Interviewer: The target is Excisionase: MTEQEERTSCVIPIWKKYTLSVQEAAEYFGFSDKKIRKIVDEHENDNFILWNGTRPRIKRQLFEKFVDEKLTAI

The starting antibody Fv, numbered sequentially along each chain, is: VH: QVELVQSGAEVKKPGESLKISCKGSGYTGTFPIFGWVRQAPGKGLEWMGIILMYNSETRYSPSFQGQVTISADKSISTAYLQWSSLKASDTAMYYCATIRHEYGQGWYWGQGTLVTVSS VL: DIALTQPASVSGSPGQSITISCTGTSSYIRDNDYISWYQQHPGKAPKLMIYDVSNRPSGVSNRFSGSKSGNTASLTISGLQAEDEADYYCSSYEDSTITFVFGGGTKLTVL

Designer: Every structure and every effect on binding here is a computer prediction, not a measurement.

Interviewer: What do the replacements heavy Y27R and P32Y do in the first round?

Designer: Heavy Y27 grazes target E42, and heavy P32 rests against target E44 and W51. Predicted affinity is about unchanged, so the parent sequence stays. The arginine lies against E42, while the new tyrosine trades W51 for target N45 and adds a backbone hydrogen bond to E44. Heavy Q105 loses a hydrogen bond to target T54, so gains and losses may cancel.

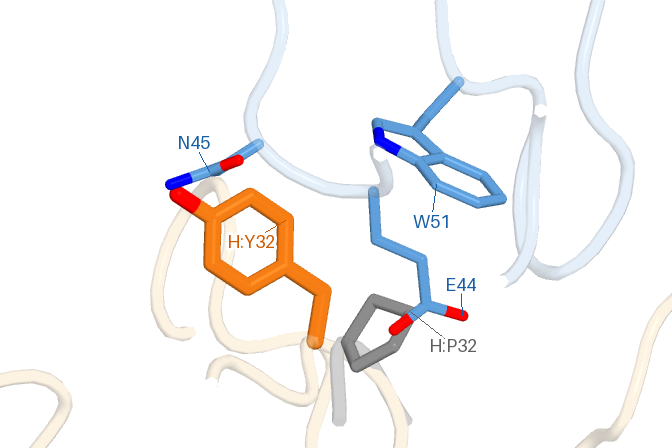
Heavy P32Y near target E44, N45 and W51, with the old side chain gray, the new one orange and target residues blue. In every panel, a dashed line is a polar contact in that particular model; the text follows the consensus of the predictions, so the two can differ.

Interviewer: What about heavy I99T with light Y93T and I98L?

Designer: Heavy I99 touches target T54, light Y93 hydrogen-bonds to T54 and leans on target R55, and light I98 meets target G53. Predicted affinity falls steeply, and no reliable binding pose emerges. Threonine may be too short to replace the tyrosine, though any of the three could contribute.

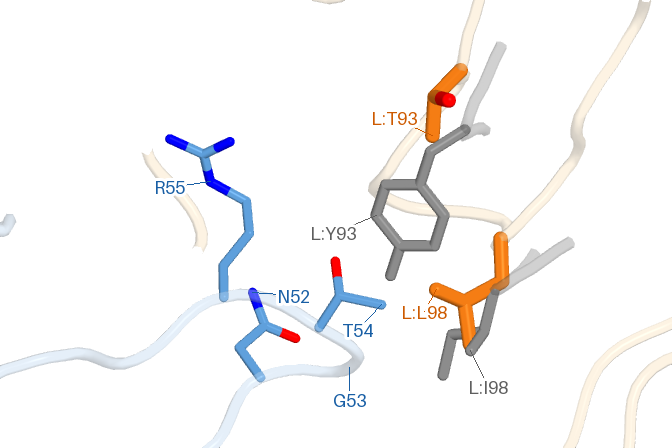
Light Y93T and I98L beside target N52, G53, T54 and R55.

Interviewer: And heavy Y54M with R100H?

Designer: Heavy Y54 lies against target W51 and hydrogen-bonds to the backbone of target G53; heavy R100 forms a salt bridge with target E44. Predicted affinity is much lower, with the pose uncertain. Methionine lacks the hydroxyl and histidine is mostly uncharged, so both polar links probably suffer.

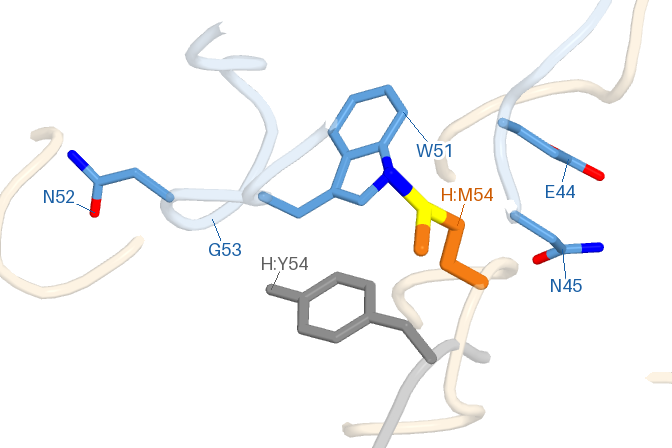
Heavy Y54M with target E44, N45, W51, N52 and G53.

Interviewer: How does light Y93T fare alongside light I98R?

Designer: The original pair covers target G53, T54 and R55. Predicted affinity decreases sharply, and the new contacts cannot be trusted. Both rounds containing Y93T fare badly, which suggests the ring matters, although an arginine near R55 could also be repelled.

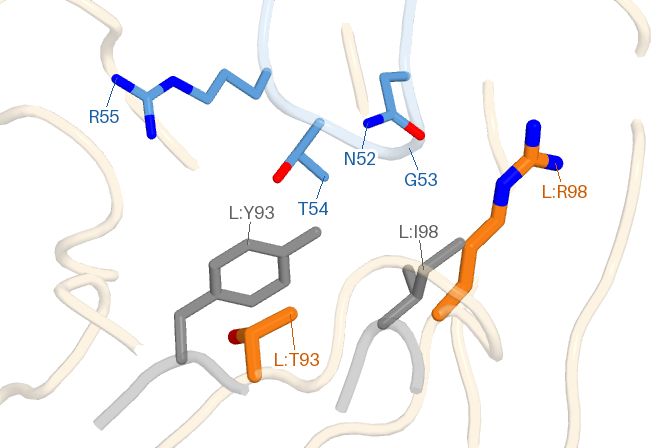
Light Y93T and I98R beside target N52, G53, T54 and R55.

Interviewer: What happens with light Y34D and F100L?

Designer: Light Y34 lies along target R55 and hydrogen-bonds to it, while light F100 touches target T54. Predicted affinity falls, with no dependable pose. Aspartate might seem a natural partner for arginine, but its charge may not repay the loss of two aromatic surfaces.

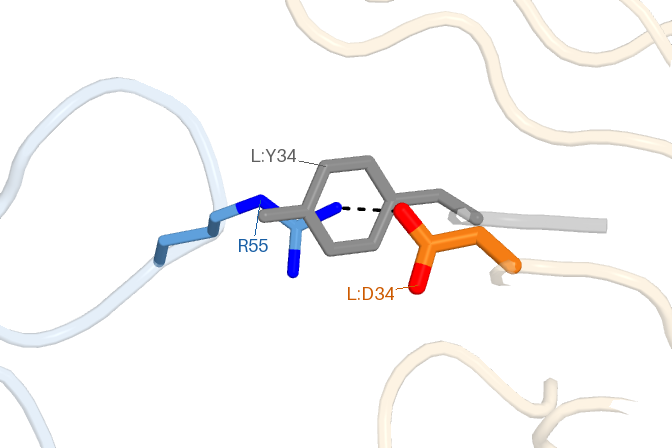
Light Y34D beside target R55.

Interviewer: And heavy T30S with L52A?

Designer: Heavy T30 skims target E44 and N45, and heavy L52 sits against target G53. Predicted affinity is far lower, and the binder cannot be placed reliably. Alanine may leave a gap beside the glycine, though the serine's share is unknown.

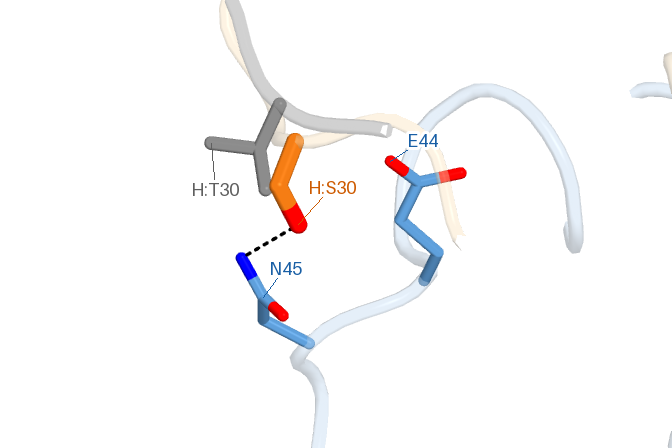
Heavy T30S near target E44 and N45.

Interviewer: What comes of heavy Q105D and light F100Y?

Designer: Heavy Q105 hydrogen-bonds to target T54 and touches target R55; light F100 also meets T54. Predicted affinity rises, and both replacements enter the parent sequence. The aspartate forms salt bridges with target R37 and R55, while the tyrosine keeps the ring contact and adds a hydrogen bond to T54. Light D52 also pairs with R55, although light Y34 loses its hydrogen bond there. Better charge matching and the added hydroxyl are both plausible causes.

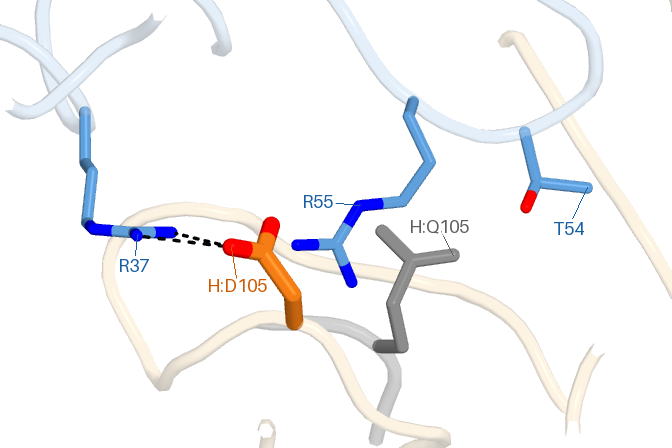
Heavy Q105D among target R37, T54 and R55.

Interviewer: From that parent sequence, what do heavy Y27N, Y54I and H101G do?

Designer: Heavy Y27 now contacts target D41 and E42, heavy Y54 meets target W51 and G53, and heavy H101 nestles among target R37, V40, D41, W51 and P56. Predicted affinity decreases greatly, leaving no credible pose. Glycine probably empties the histidine's niche, but two other rings disappear at the same time.

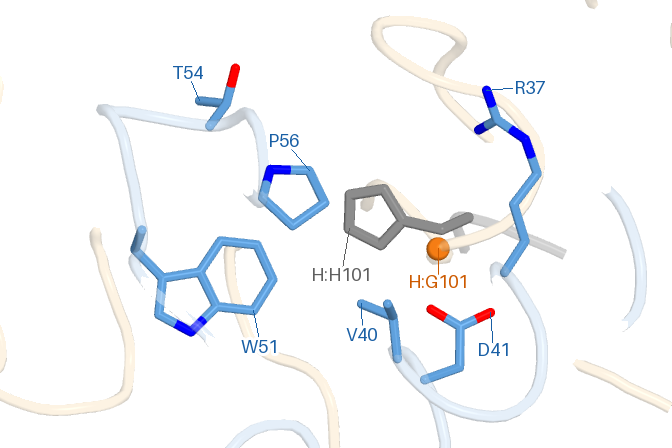
Heavy H101G laid onto the parent's pose, with target R37, V40, D41, W51, T54 and P56.

Interviewer: How about heavy G29L and P32F?

Designer: Heavy G29 brushes target E44, and heavy P32 touches target W51. Predicted affinity is much lower. The pose is unresolved, but two larger side chains may crowd or reshape this loop.

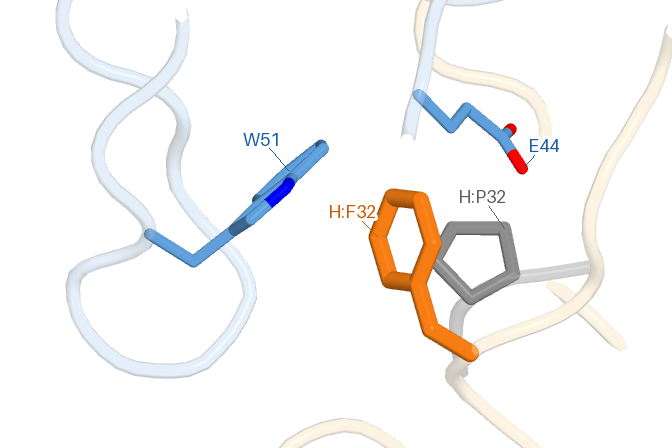
Heavy P32F near target E44 and W51.

Interviewer: And heavy Y27H and G29S with light I98Y?

Designer: The two heavy residues lie by target D41, E42 and E44, and light I98 rests on target G53. Predicted affinity falls a long way. The new tyrosine reaches target N52 and hydrogen-bonds to the G53 backbone, but the binder shifts. Neither new heavy residue holds a contact, and heavy H101 loses its backbone hydrogen bond to target R37. These losses seem to outweigh the local gain.

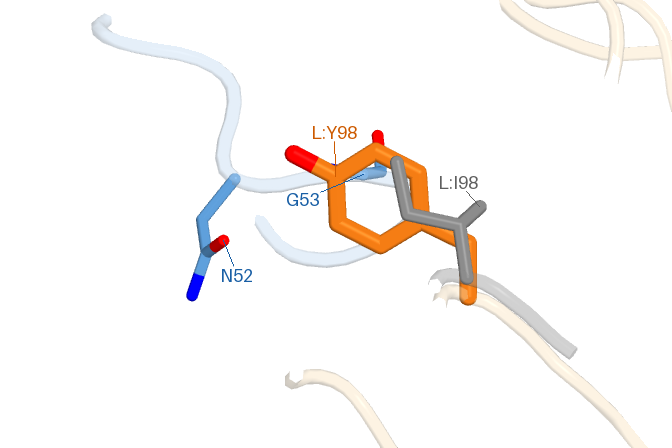
Light I98Y beside target N52 and G53.

Interviewer: What follows from heavy T28S and D105Q with light N55K?

Designer: Only heavy D105 steadily engages the target, bridging its R37 and R55. Predicted affinity decreases. Glutamine hydrogen-bonds to target T54 but gives up both salt bridges, and the other two positions still make no lasting contact. The missing charge is the likeliest cause.

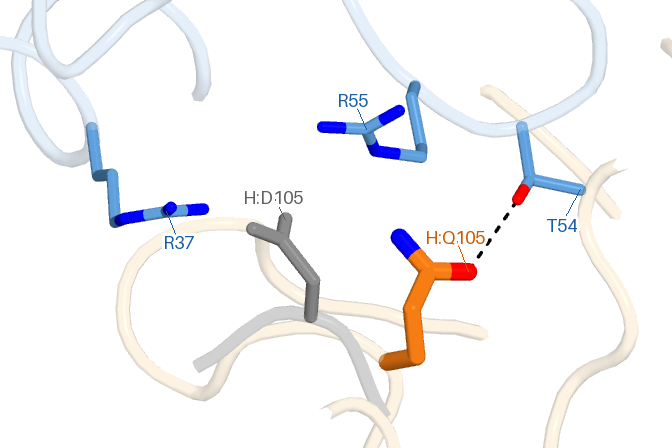
Heavy D105Q among target R37, T54 and R55.

Interviewer: And heavy D105L with light N55K?

Designer: Again the aspartate pairs with both target arginines, while light N55 has no stable contact. This time predicted affinity is far lower. Leucine rests against target T54 and R55, and heavy R100 loses a salt bridge to target D41. A hydrocarbon side chain probably suits this charged spot even less than glutamine does.

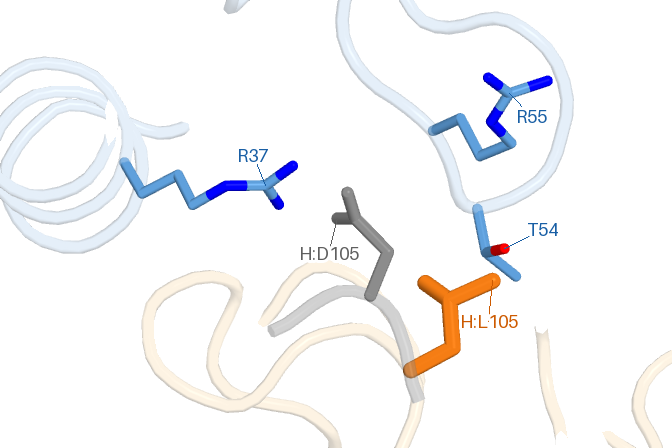
Heavy D105L among target R37, T54 and R55.

Interviewer: What about heavy T28S, P32A and I50L?

Designer: Heavy T28 has no regular partner, heavy P32 touches target W51, and heavy I50 grazes target T54. Predicted affinity increases, and all three join the parent sequence. Alanine keeps W51 and adds contact and a backbone hydrogen bond with target E44; serine only skims target E42, and leucine T54. Replacing proline frees a backbone NH with little bulk, which may help, though this round does not isolate it.

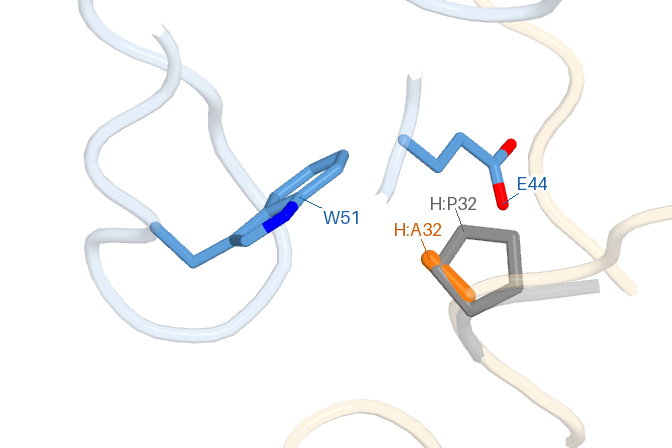
Heavy P32A near target E44 and W51.

Interviewer: How do heavy I33L and D105E fare with light D95G?

Designer: Heavy I33 sits on target T54, heavy D105 bridges target R37 and R55, and light D95 brushes target N52. Predicted affinity falls sharply, with no trustworthy pose. Glutamate keeps the charge, so its extra length may matter, as may leucine's different branching or glycine's flexibility.

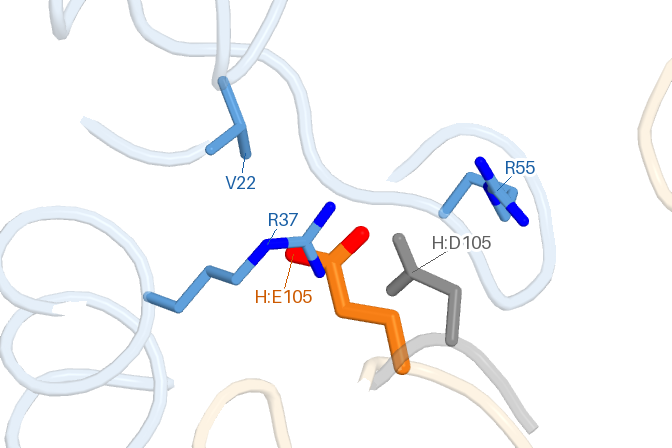
Heavy D105E laid onto the parent's pose, with target V22, R37 and R55.

Interviewer: And heavy G106S with light D95E?

Designer: Heavy G106 makes no consistent contact, and light D95 just reaches target N52. Predicted affinity is higher, so both are kept. The serine still has no partner, and the glutamate only skims N52 and target R55. Elsewhere, heavy S28 and T30 gain hydrogen bonds to target E42 and N45 respectively, and heavy E102 pairs with target K34, while a few other contacts fade. The replaced residues' own contacts do not explain the gain.

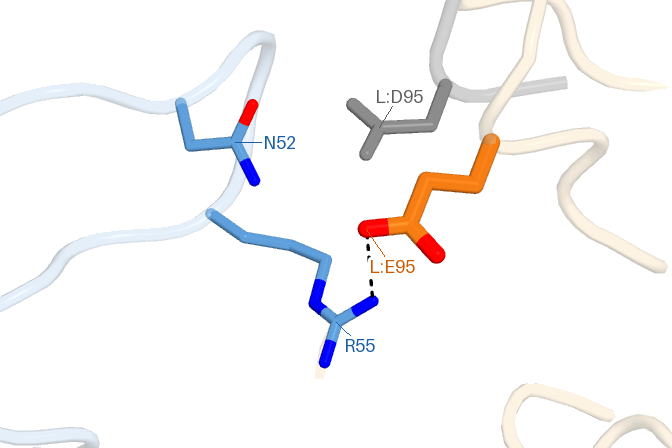
Light D95E near target N52 and R55.

Interviewer: What do heavy L50I, H101M and E102D do?

Designer: Heavy L50 grazes target T54. Heavy H101 fits against target V40, W51 and P56 and hydrogen-bonds to target D41 and T54, while heavy E102 pairs with target K34. Predicted affinity decreases steeply, and the pose is uncertain. Methionine cannot reproduce the ring's hydrogen bonds, and aspartate may fall short of K34.

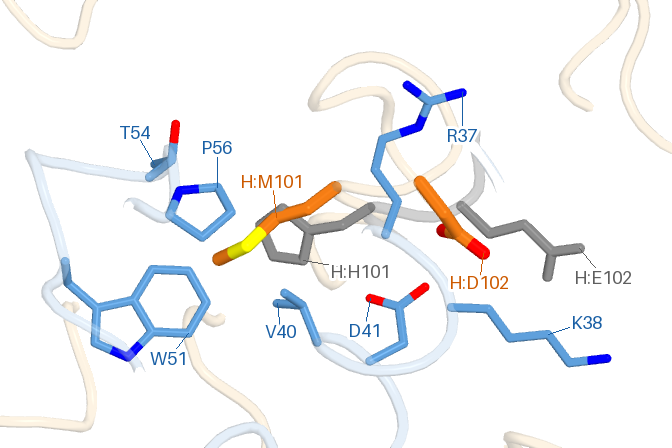
Heavy H101M and E102D laid onto the parent's pose, with target residues including V40, D41, W51 and P56.

Interviewer: Which design is best overall?

Designer: It carries heavy T28S, P32A, I50L, Q105D and G106S with light D95E and F100Y. Its predicted affinity is far higher than at the start, and its modelled interface is moderately confident.

Its sequence is: VH: QVELVQSGAEVKKPGESLKISCKGSGYSGTFAIFGWVRQAPGKGLEWMGLILMYNSETRYSPSFQGQVTISADKSISTAYLQWSSLKASDTAMYYCATIRHEYGDSWYWGQGTLVTVSS VL: DIALTQPASVSGSPGQSITISCTGTSSYIRDNDYISWYQQHPGKAPKLMIYDVSNRPSGVSNRFSGSKSGNTASLTISGLQAEDEADYYCSSYEESTITYVFGGGTKLTVL

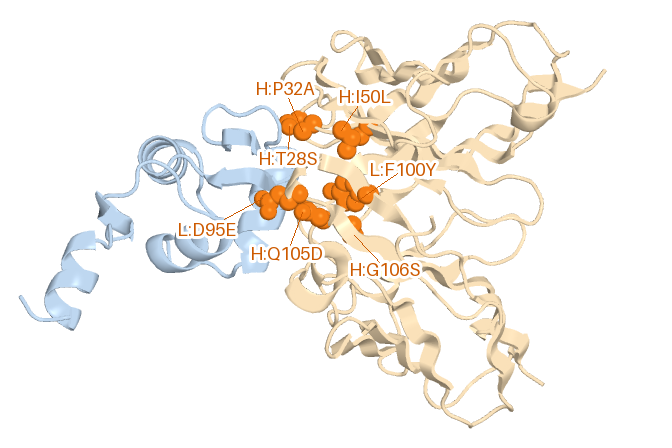
The final complex, with the target pale blue, the binder pale orange and side chains that differ from the start as orange spheres.

Interviewer: So what does this target want from a binder?

Designer: The predictions favor histidine at heavy 101, combining a fit against target V40, W51 and P56 with hydrogen bonding. Along target W51 to R55 they favor tyrosines at heavy 54 and light 34, 93 and 100, each offering a ring and a hydroxyl, supported by isoleucines at heavy 33 and light 98. Small residues at heavy 28 and 32 suit the backbone hydrogen bonding around target E42, E44 and N45.

They also favor glutamate at heavy 102, facing target K34, and aspartate at heavy 105, although its salt bridges to target R37 and R55 are not among the final model's main contacts.

They disfavor stripping rings from the interface, neutralizing heavy 105, shrinking heavy L52, and enlarging heavy 29 and 32 together. Since every round combines replacements, each preference for a single position remains an inference.